# Editing a nanobody against a DUF4351 domain-containing protein

The target is a DUF4351 domain-containing protein from Eubacteriales.

Target sequence: MQSPIYQEWVKEERAEAEEKGRVEGRVETKQEDICKFLARRFGIDSAETQEKVQQLTNLEILDNVLTELFVANSLEEAQHVIKEGLNKYLQ

Starting nanobody, numbered sequentially along the chain: QVQLQESGGGLVQAGGSLRLSCAASGNTDSIYFSGWYRQAPGKERELVAGILDGGVAVYADSVKGRFTISRDNAKNTVYLQMNSLKPEDTAVYYCAVLVADPSGGGGSYEYWGQGTQVTVSS

Computed backbone of the complex, before any changes:
């Protein structure tokens, strides 16, 4: 009973919903990895830091934060990286 | 104590491929980060690719889509597959790892390989 046009439209809607969920899962995974790295590398394990990282929801910004954390050499550099990431997000 | 042995460097023509290997030995159980860095003459060392113990990988913009970092936990070896090589990829490539302090107090130990030369001719 359903037309081929309707069936194709339903396929497109399902694909869009699946992609959105995939992106959100990637954001959460990167946020968790940032927090684990901060704790393991720099001993930063506060709820305040977790809340700051959770405000970063853009995948490109999260990747840049991870990249800069991988080369950071001190607690101060790591805190600066998080602050810079938040500043770019809030623009 | 962790020792790193790099291999797989060499001379290759532009457009070619190389695969770098970094074999880790010693107290490798607490390695949580492995990375490839490179340094060309007259330039600062830069991160090429890094991978966390959970499998998340990050790449420098200049190598995205061409290089792939991977890890074989059974062999304690990290690989860098380099495809579509360009003359600007010419550098000494270094492997590095971060090892967690087992006391859990933060801080970690940093270990580096000796470097392997990659030369890409035009």
């Amino acid at each position: 009973m359903q037309s081929p046009i309707y069936q194709e439209w339903v396929k497109e809607e399902r694909a869009e919903a699946e992609e959105k969920g995939r992106v959100e899962g990637r954001v959460e995974t990167k946020q968790e990895d940032i927090c684990k790295f901060l704790a393991r590398r720099f001993g930063i394990d506060s709820a305040e830091t977790q809340e700051k990282v959770q405000q970063l929801t853009n995948l490109e910004i999260l990747d840049n934060v991870l990249t800069e954390l991988f080369v950071a050499n001190s607690l101060e550099e790591a805190q600066h990286v998080i602050k810079e990431g938040l500043n770019k997000y809030l623009q | 104590q962790v020792q790193l042995q790099e291999s797989g460097g060499g001379l290759v023509q532009a457009g070619g491929s190389l695969r770098l290997s970094c074999a880790a030995s010693g107290n490798t159980d607490s390695i949580y980060f492995s990375g490839w860095y490179r340094q060309a003459p007259g330039k600062e060392r830069e991160l090429v690719a890094g991978i966390l113990d959970g499998g998340v990988a990050v790449y420098a913009d200049s190598v995205k889509g061409r290089f792939t970092i991977s890890r074989d936990n059974a062999k304690n070896t990290v690989y860098l597959q380099m495809n579509s090589l360009k003359p600007e990829d010419t550098a000494v490539y270094y492997c590095a790892v971060l090892v967690a302090d087992p006391s859990g107090g933060g801080g970690s130990y940093e270990y580096w390989g000796q470097g392997t030369q990659v030369t890409v001719s035009s």

All structures and effects on binding described here were predicted by computer, and none was measured.

## Gly107 to Ser

Changing Gly107 to Ser in the binder's CDR3 was predicted to be neutral. The glycine had formed a backbone-to-backbone hydrogen bond with target Arg41, whereas the serine only grazed target Arg40. That bond therefore seemed to contribute little, or its loss was offset elsewhere. The starting design remained the current lead.

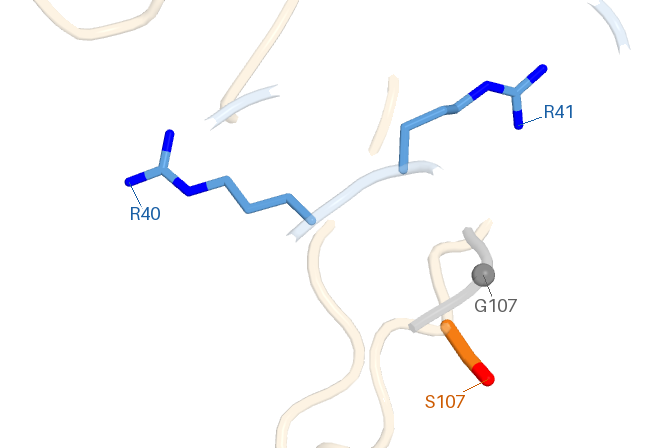
Gly107 to Ser near target Arg40 and Arg41, with the old side chain in gray, the new one in orange and target residues in blue. Dashes in these pictures mark polar contacts in a single prediction; some don't hold up in repeat predictions, and the text doesn't count them.

## Asp53 to Tyr

The variant carrying Asp53 to Tyr in CDR2 ranked worse than the current lead. The aspartate had made a salt bridge with target Arg40, and with tyrosine the complex could not be modelled reliably. An uncharged ring cannot reproduce that pairing of opposite charges, which probably accounted for the decline. Asp53 was retained.

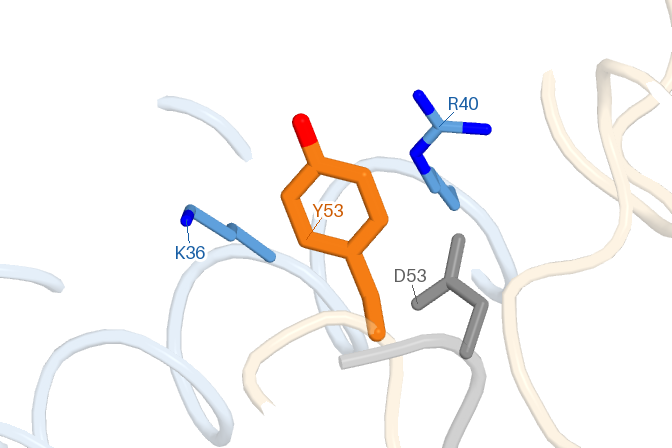
Asp53 to Tyr, shown with target Lys36 and Arg40.

## Tyr32 to Gln

Predicted binding was reduced when Tyr32 in CDR1 was changed to Gln. The tyrosine had rested against target Phe37 and Arg40, and the variant gave no dependable binding geometry. An aromatic ring can lie against both a phenyl group and the flat end of an arginine, so a flexible polar side chain was presumably a poor substitute. The edit was dropped.

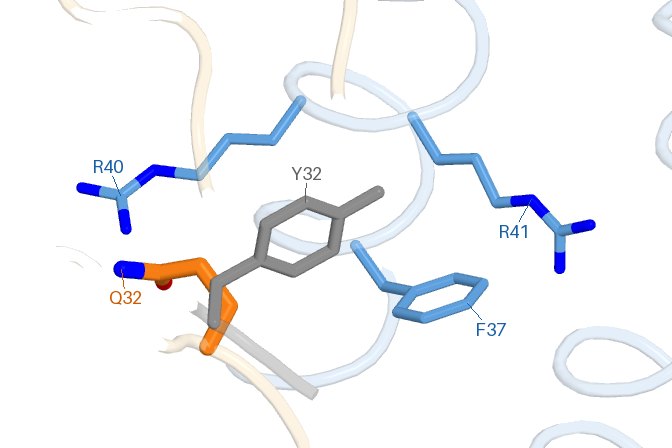
Tyr32 to Gln beside target Phe37, Arg40 and Arg41.

## Tyr32 to Leu

The edit Tyr32 to Leu was also predicted to be deleterious and was not kept. The placement of this variant was uncertain, so its contacts could not be compared with those of tyrosine on target Phe37 and Arg40. Leucine is hydrophobic but branched and nonaromatic, which suggested that this position needed more than a greasy side chain.

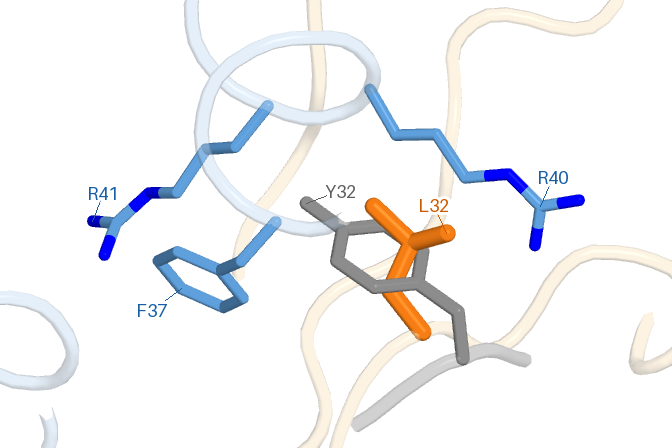
Tyr32 to Leu, with target Phe37, Arg40 and Arg41 drawn.

## Leu98 to Met

With Leu98 changed to Met in CDR3, the nanobody was predicted to bind more tightly. Both side chains lay against target Phe37 and Arg41, so no new partner explained the gain. Methionine is unbranched and more flexible, and it may have fitted more closely between the phenyl ring and the arginine's hydrocarbon stem. This variant became the current lead.

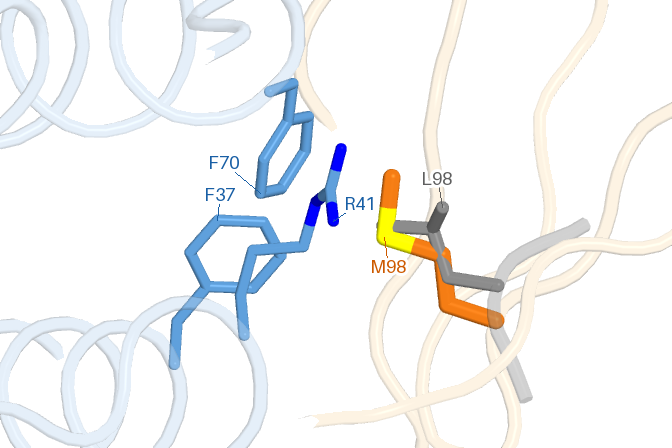
Leu98 to Met among target Phe37, Arg41 and Phe70.

## Asp53 to Gly

Changing Asp53 to Gly produced a variant that ranked worse. The salt bridge to target Arg40 disappeared, and the glycine made no lasting contact. Elsewhere, binder Leu47 exchanged target Val71 for Thr67, and binder Val58 reached target Asp63. Because a very small replacement fared poorly, as the bulky tyrosine had, the missing charge was the likeliest common cause. The current lead kept its aspartate.

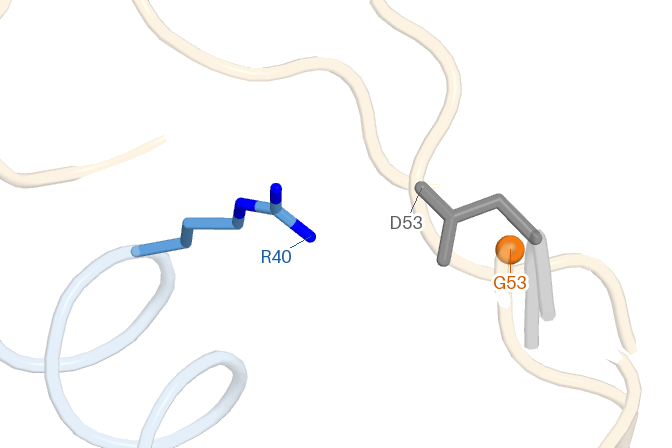
Asp53 to Gly opposite target Arg40.

## Gly50 to Glu

The CDR2 edit Gly50 to Glu was predicted to be strongly deleterious. The glycine had only brushed target Phe70, and the glutamate variant had no trustworthy docked structure. Glycine may have served by leaving room for that ring, where a long, charged side chain would be both crowded and poorly solvated. The edit was discarded.

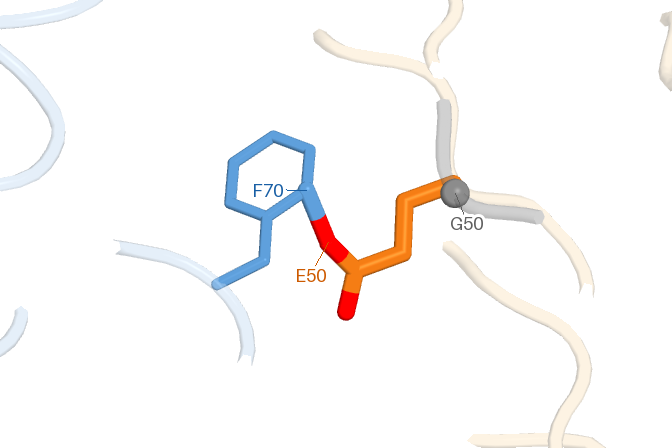
Gly50 to Glu next to target Phe70.

## Phe33 to Tyr

Predicted binding improved with Phe33 to Tyr in the binder's CDR1. The new ring kept the old one's contacts with target Phe37 and Phe70, while binder Leu47 gained contact with target Thr67 and binder Val58 with target Asp63. No hydrogen bond to the target appeared for the added hydroxyl, so the benefit may have come from a subtle adjustment in fit. The variant, which also carried Met98, became the current lead.

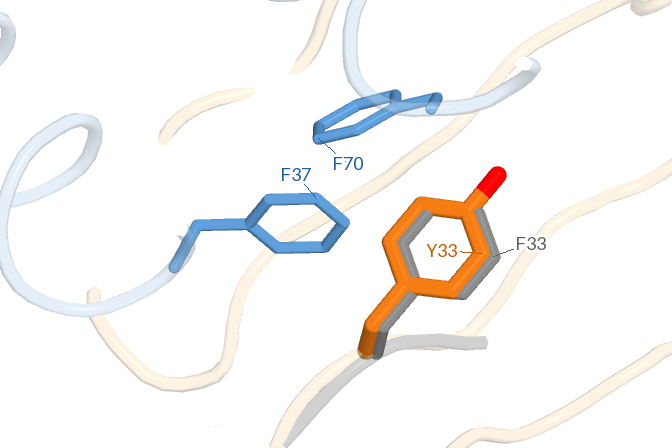
Phe33 to Tyr against target Phe37 and Phe70.

## Met98 to Glu

The Met98 to Glu variant ranked far worse than the current lead. Glutamate formed a salt bridge with target Arg41 but gave up methionine's nonpolar contact with target Phe37. Binder Tyr33 also lost Phe37, binder Leu47 lost target Thr67, and the framework residue Tyr37 lost its hydrogen bond to the backbone of target Phe70. Binder Leu52 and Val56 picked up target Leu66.

A charge at the edge of the aromatic patch apparently disturbed more than the new salt bridge could repay. Met98 stayed in place.

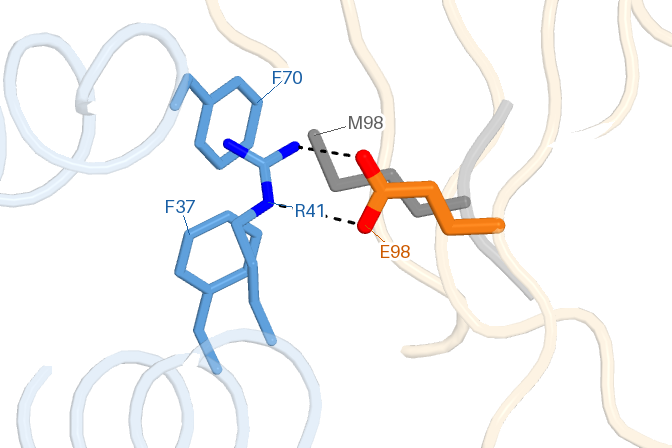
Met98 to Glu, shown with target Phe37, Arg41 and Phe70.

## Asp53 to Trp

Predicted binding fell sharply with Asp53 to Trp, and the edit was rejected. The salt bridge with target Arg40 was lost, and the indole found no stable partner. Tyrosine, glycine and tryptophan had all removed the negative charge, and all had ranked worse. The larger penalty here may have reflected the added difficulty of accommodating so big a ring.

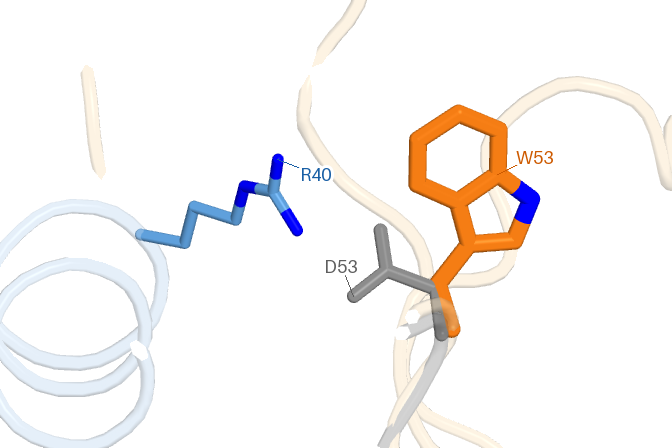
Asp53 to Trp facing target Arg40.

## Tyr32 to Phe

The edit Tyr32 to Phe left predicted binding essentially unchanged. Phenylalanine preserved the contacts with target Phe37 and Arg40 and added Arg41. Binder Ser108 and Glu110 also gained contact with Arg41, the serine through a hydrogen bond, but these additions brought no clear advantage. Set beside the glutamine and leucine variants, this result suggested that the ring mattered and the hydroxyl was dispensable. The current lead retained Tyr32.

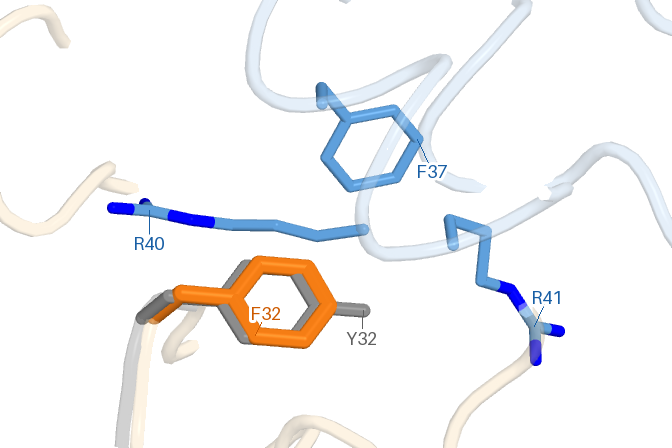
Tyr32 to Phe alongside target Phe37, Arg40 and Arg41.

## Tyr32 to Trp

The nanobody with Tyr32 changed to Trp was predicted to bind more weakly. Like phenylalanine, tryptophan touched target Phe37, Arg40 and Arg41. Binder Ser108 gained a hydrogen bond to the backbone of Arg40, while binder Val58 lost target Asp63. These contacts did not clearly explain the decline, although the series as a whole pointed to a site sized for a six-membered aromatic ring. The edit was not carried forward.

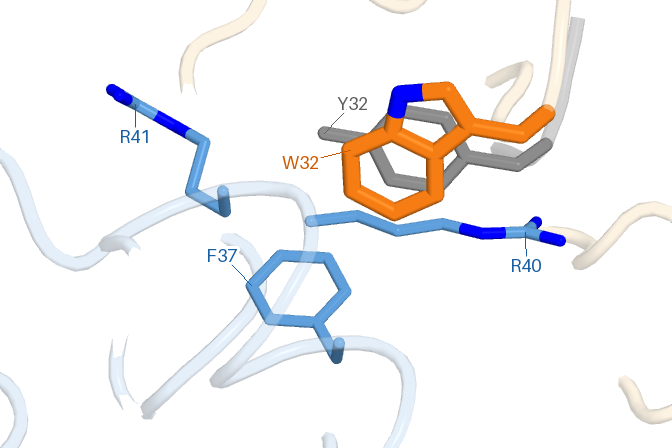
Tyr32 to Trp near target Phe37, Arg40 and Arg41.

## Leu52 to His

Changing Leu52 to His in CDR2 greatly reduced predicted binding. The leucine had nestled against target Asp33, Phe37 and Phe70, whereas the histidine variant could not be positioned with any certainty. A rigid, polar imidazole was probably a poor match for a space bordered by phenyl rings, even with an aspartate nearby. Leu52 was kept.

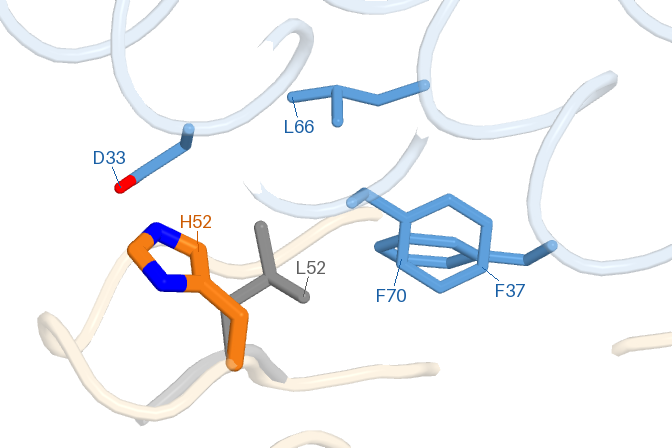
Leu52 to His, with the variant laid onto the earlier design's pose and target Asp33, Phe37, Leu66 and Phe70 drawn.

## Val58 to Ala

The CDR2 edit Val58 to Ala was predicted to be beneficial. Valine had touched target Asp63, Leu66, Thr67 and Phe70, and alanine kept only Leu66. However, binder Tyr32 now reached target Arg41, and binder Val56 reached target Thr29. Removing bulk may have let the nanobody settle more favorably against the helices, a reminder that a side chain with many neighbors need not be a good fit. Ala58 joined Tyr33 and Met98 in the current lead.

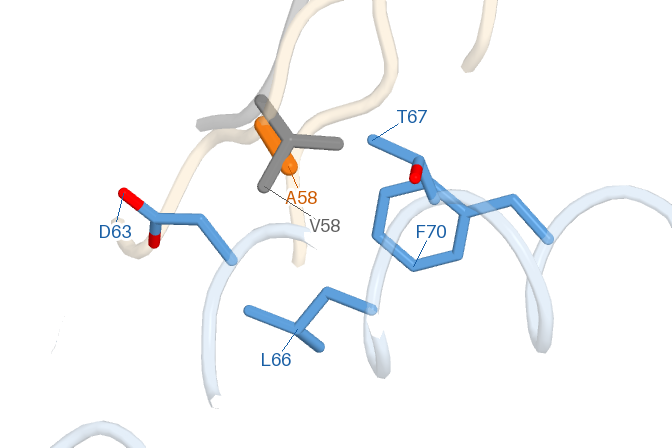
Val58 to Ala, shown with target Asp63, Leu66, Thr67 and Phe70.

## Gly54 to Tyr

With Gly54 changed to Tyr in CDR2, the variant ranked far worse. Glycine had made glancing contact with target Asp33, and tyrosine merely skimmed target Lys36 and Arg40. The recently gained contacts of binder Tyr32 with target Arg41 and binder Val56 with target Thr29 were both lost. The loop may have needed glycine's small size or backbone freedom immediately beside Asp53. The current lead was unchanged.

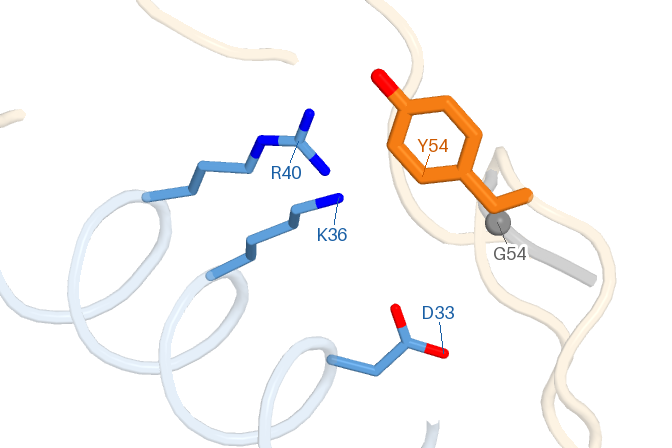
Gly54 to Tyr near target Asp33, Lys36 and Arg40.

## Val56 to Ser

The variant with Val56 changed to Ser in CDR2 was predicted to bind more tightly. Valine had leaned against target Thr29, Lys30 and Asp33, a polar patch to which its side chain could offer no hydrogen bonds. Serine engaged only Asp33, but hydrogen-bonded to it through both its backbone and its side chain. Matching a carboxylate with hydrogen-bond donors probably explained the gain, and this variant became the current lead.

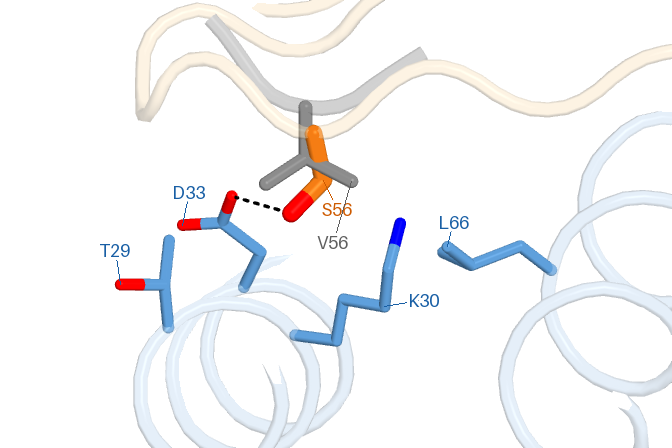
Val56 to Ser among target Thr29, Lys30, Asp33 and Leu66.

## Tyr33 to Ser

Predicted binding was reduced by the binder edit Tyr33 to Ser. Serine scarcely reached target Phe37 and Phe70, which the tyrosine ring had covered, and binder Tyr37 lost its hydrogen bond to the Phe70 backbone. New contacts from binder Leu52 to target Leu66, and from binder Ala58 to target Thr67 and Phe70, did not compensate. The hydroxyl that had accompanied an improvement over phenylalanine thus seemed useful only on a ring. Tyr33 was retained.

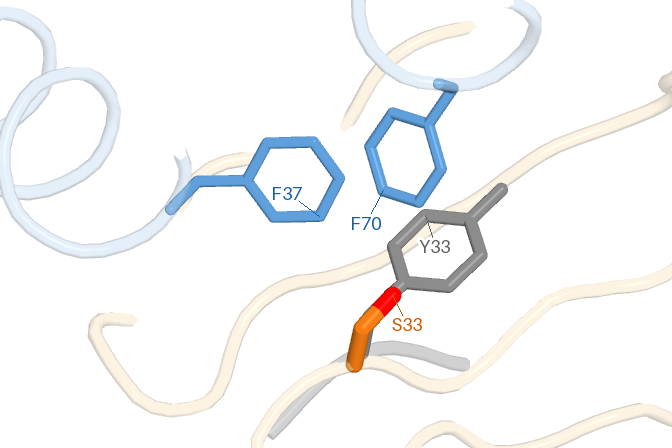
Tyr33 to Ser opposite target Phe37 and Phe70.

## The final design

The best design overall combined Phe33 to Tyr, Val56 to Ser, Val58 to Ala and Leu98 to Met. It ranked far better than the starting nanobody, and its interface was predicted with confidence. In that model, the unedited binder residue Glu110 also formed a salt bridge with target Arg41.

Final sequence: QVQLQESGGGLVQAGGSLRLSCAASGNTDSIYYSGWYRQAPGKERELVAGILDGGSAAYADSVKGRFTISRDNAKNTVYLQMNSLKPEDTAVYYCAVMVADPSGGGGSYEYWGQGTQVTVSS

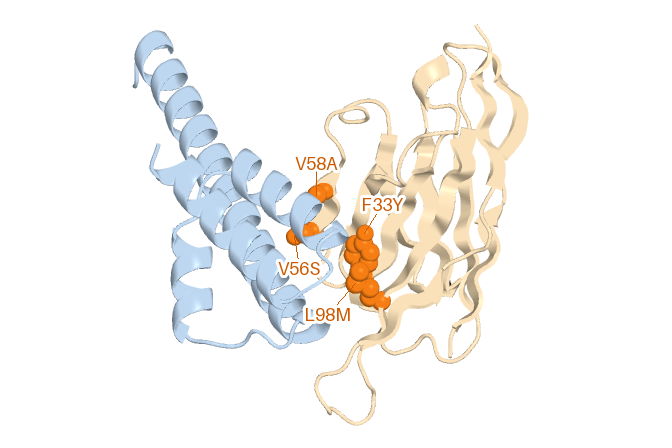
The whole final complex, with the target in pale blue, the binder in pale orange and the side chains that differ from the start as orange spheres.

## What the predictions favor against this target

The modelled site was a helical surface centered on target Phe37 and Phe70. The predictions favored covering these rings with an aromatic residue at binder position 33, preferably tyrosine, together with leucine at 52 and methionine at 98. At binder position 32, tyrosine or phenylalanine best suited target Phe37 and the neighboring Arg40 and Arg41. The framework residues Tyr37 and Leu47, which were never varied, completed the contact around target Phe70.

At the polar rim, the predictions favored aspartate at binder position 53 to pair with target Arg40, and serine at 56 to hydrogen-bond with target Asp33. Small residues were preferred nearby, with alanine at 58 and glycine at 50 and 54, although only one alternative was compared at each.

The edits to avoid, by these predictions, were those that removed the charge at binder position 53, removed the ring at 32 or 33, enlarged the ring at 32, or put large side chains in place of the CDR2 glycines. Polar or charged replacements for the nonpolar residues around the target's central phenylalanines were also disfavored, even when they gained a salt bridge.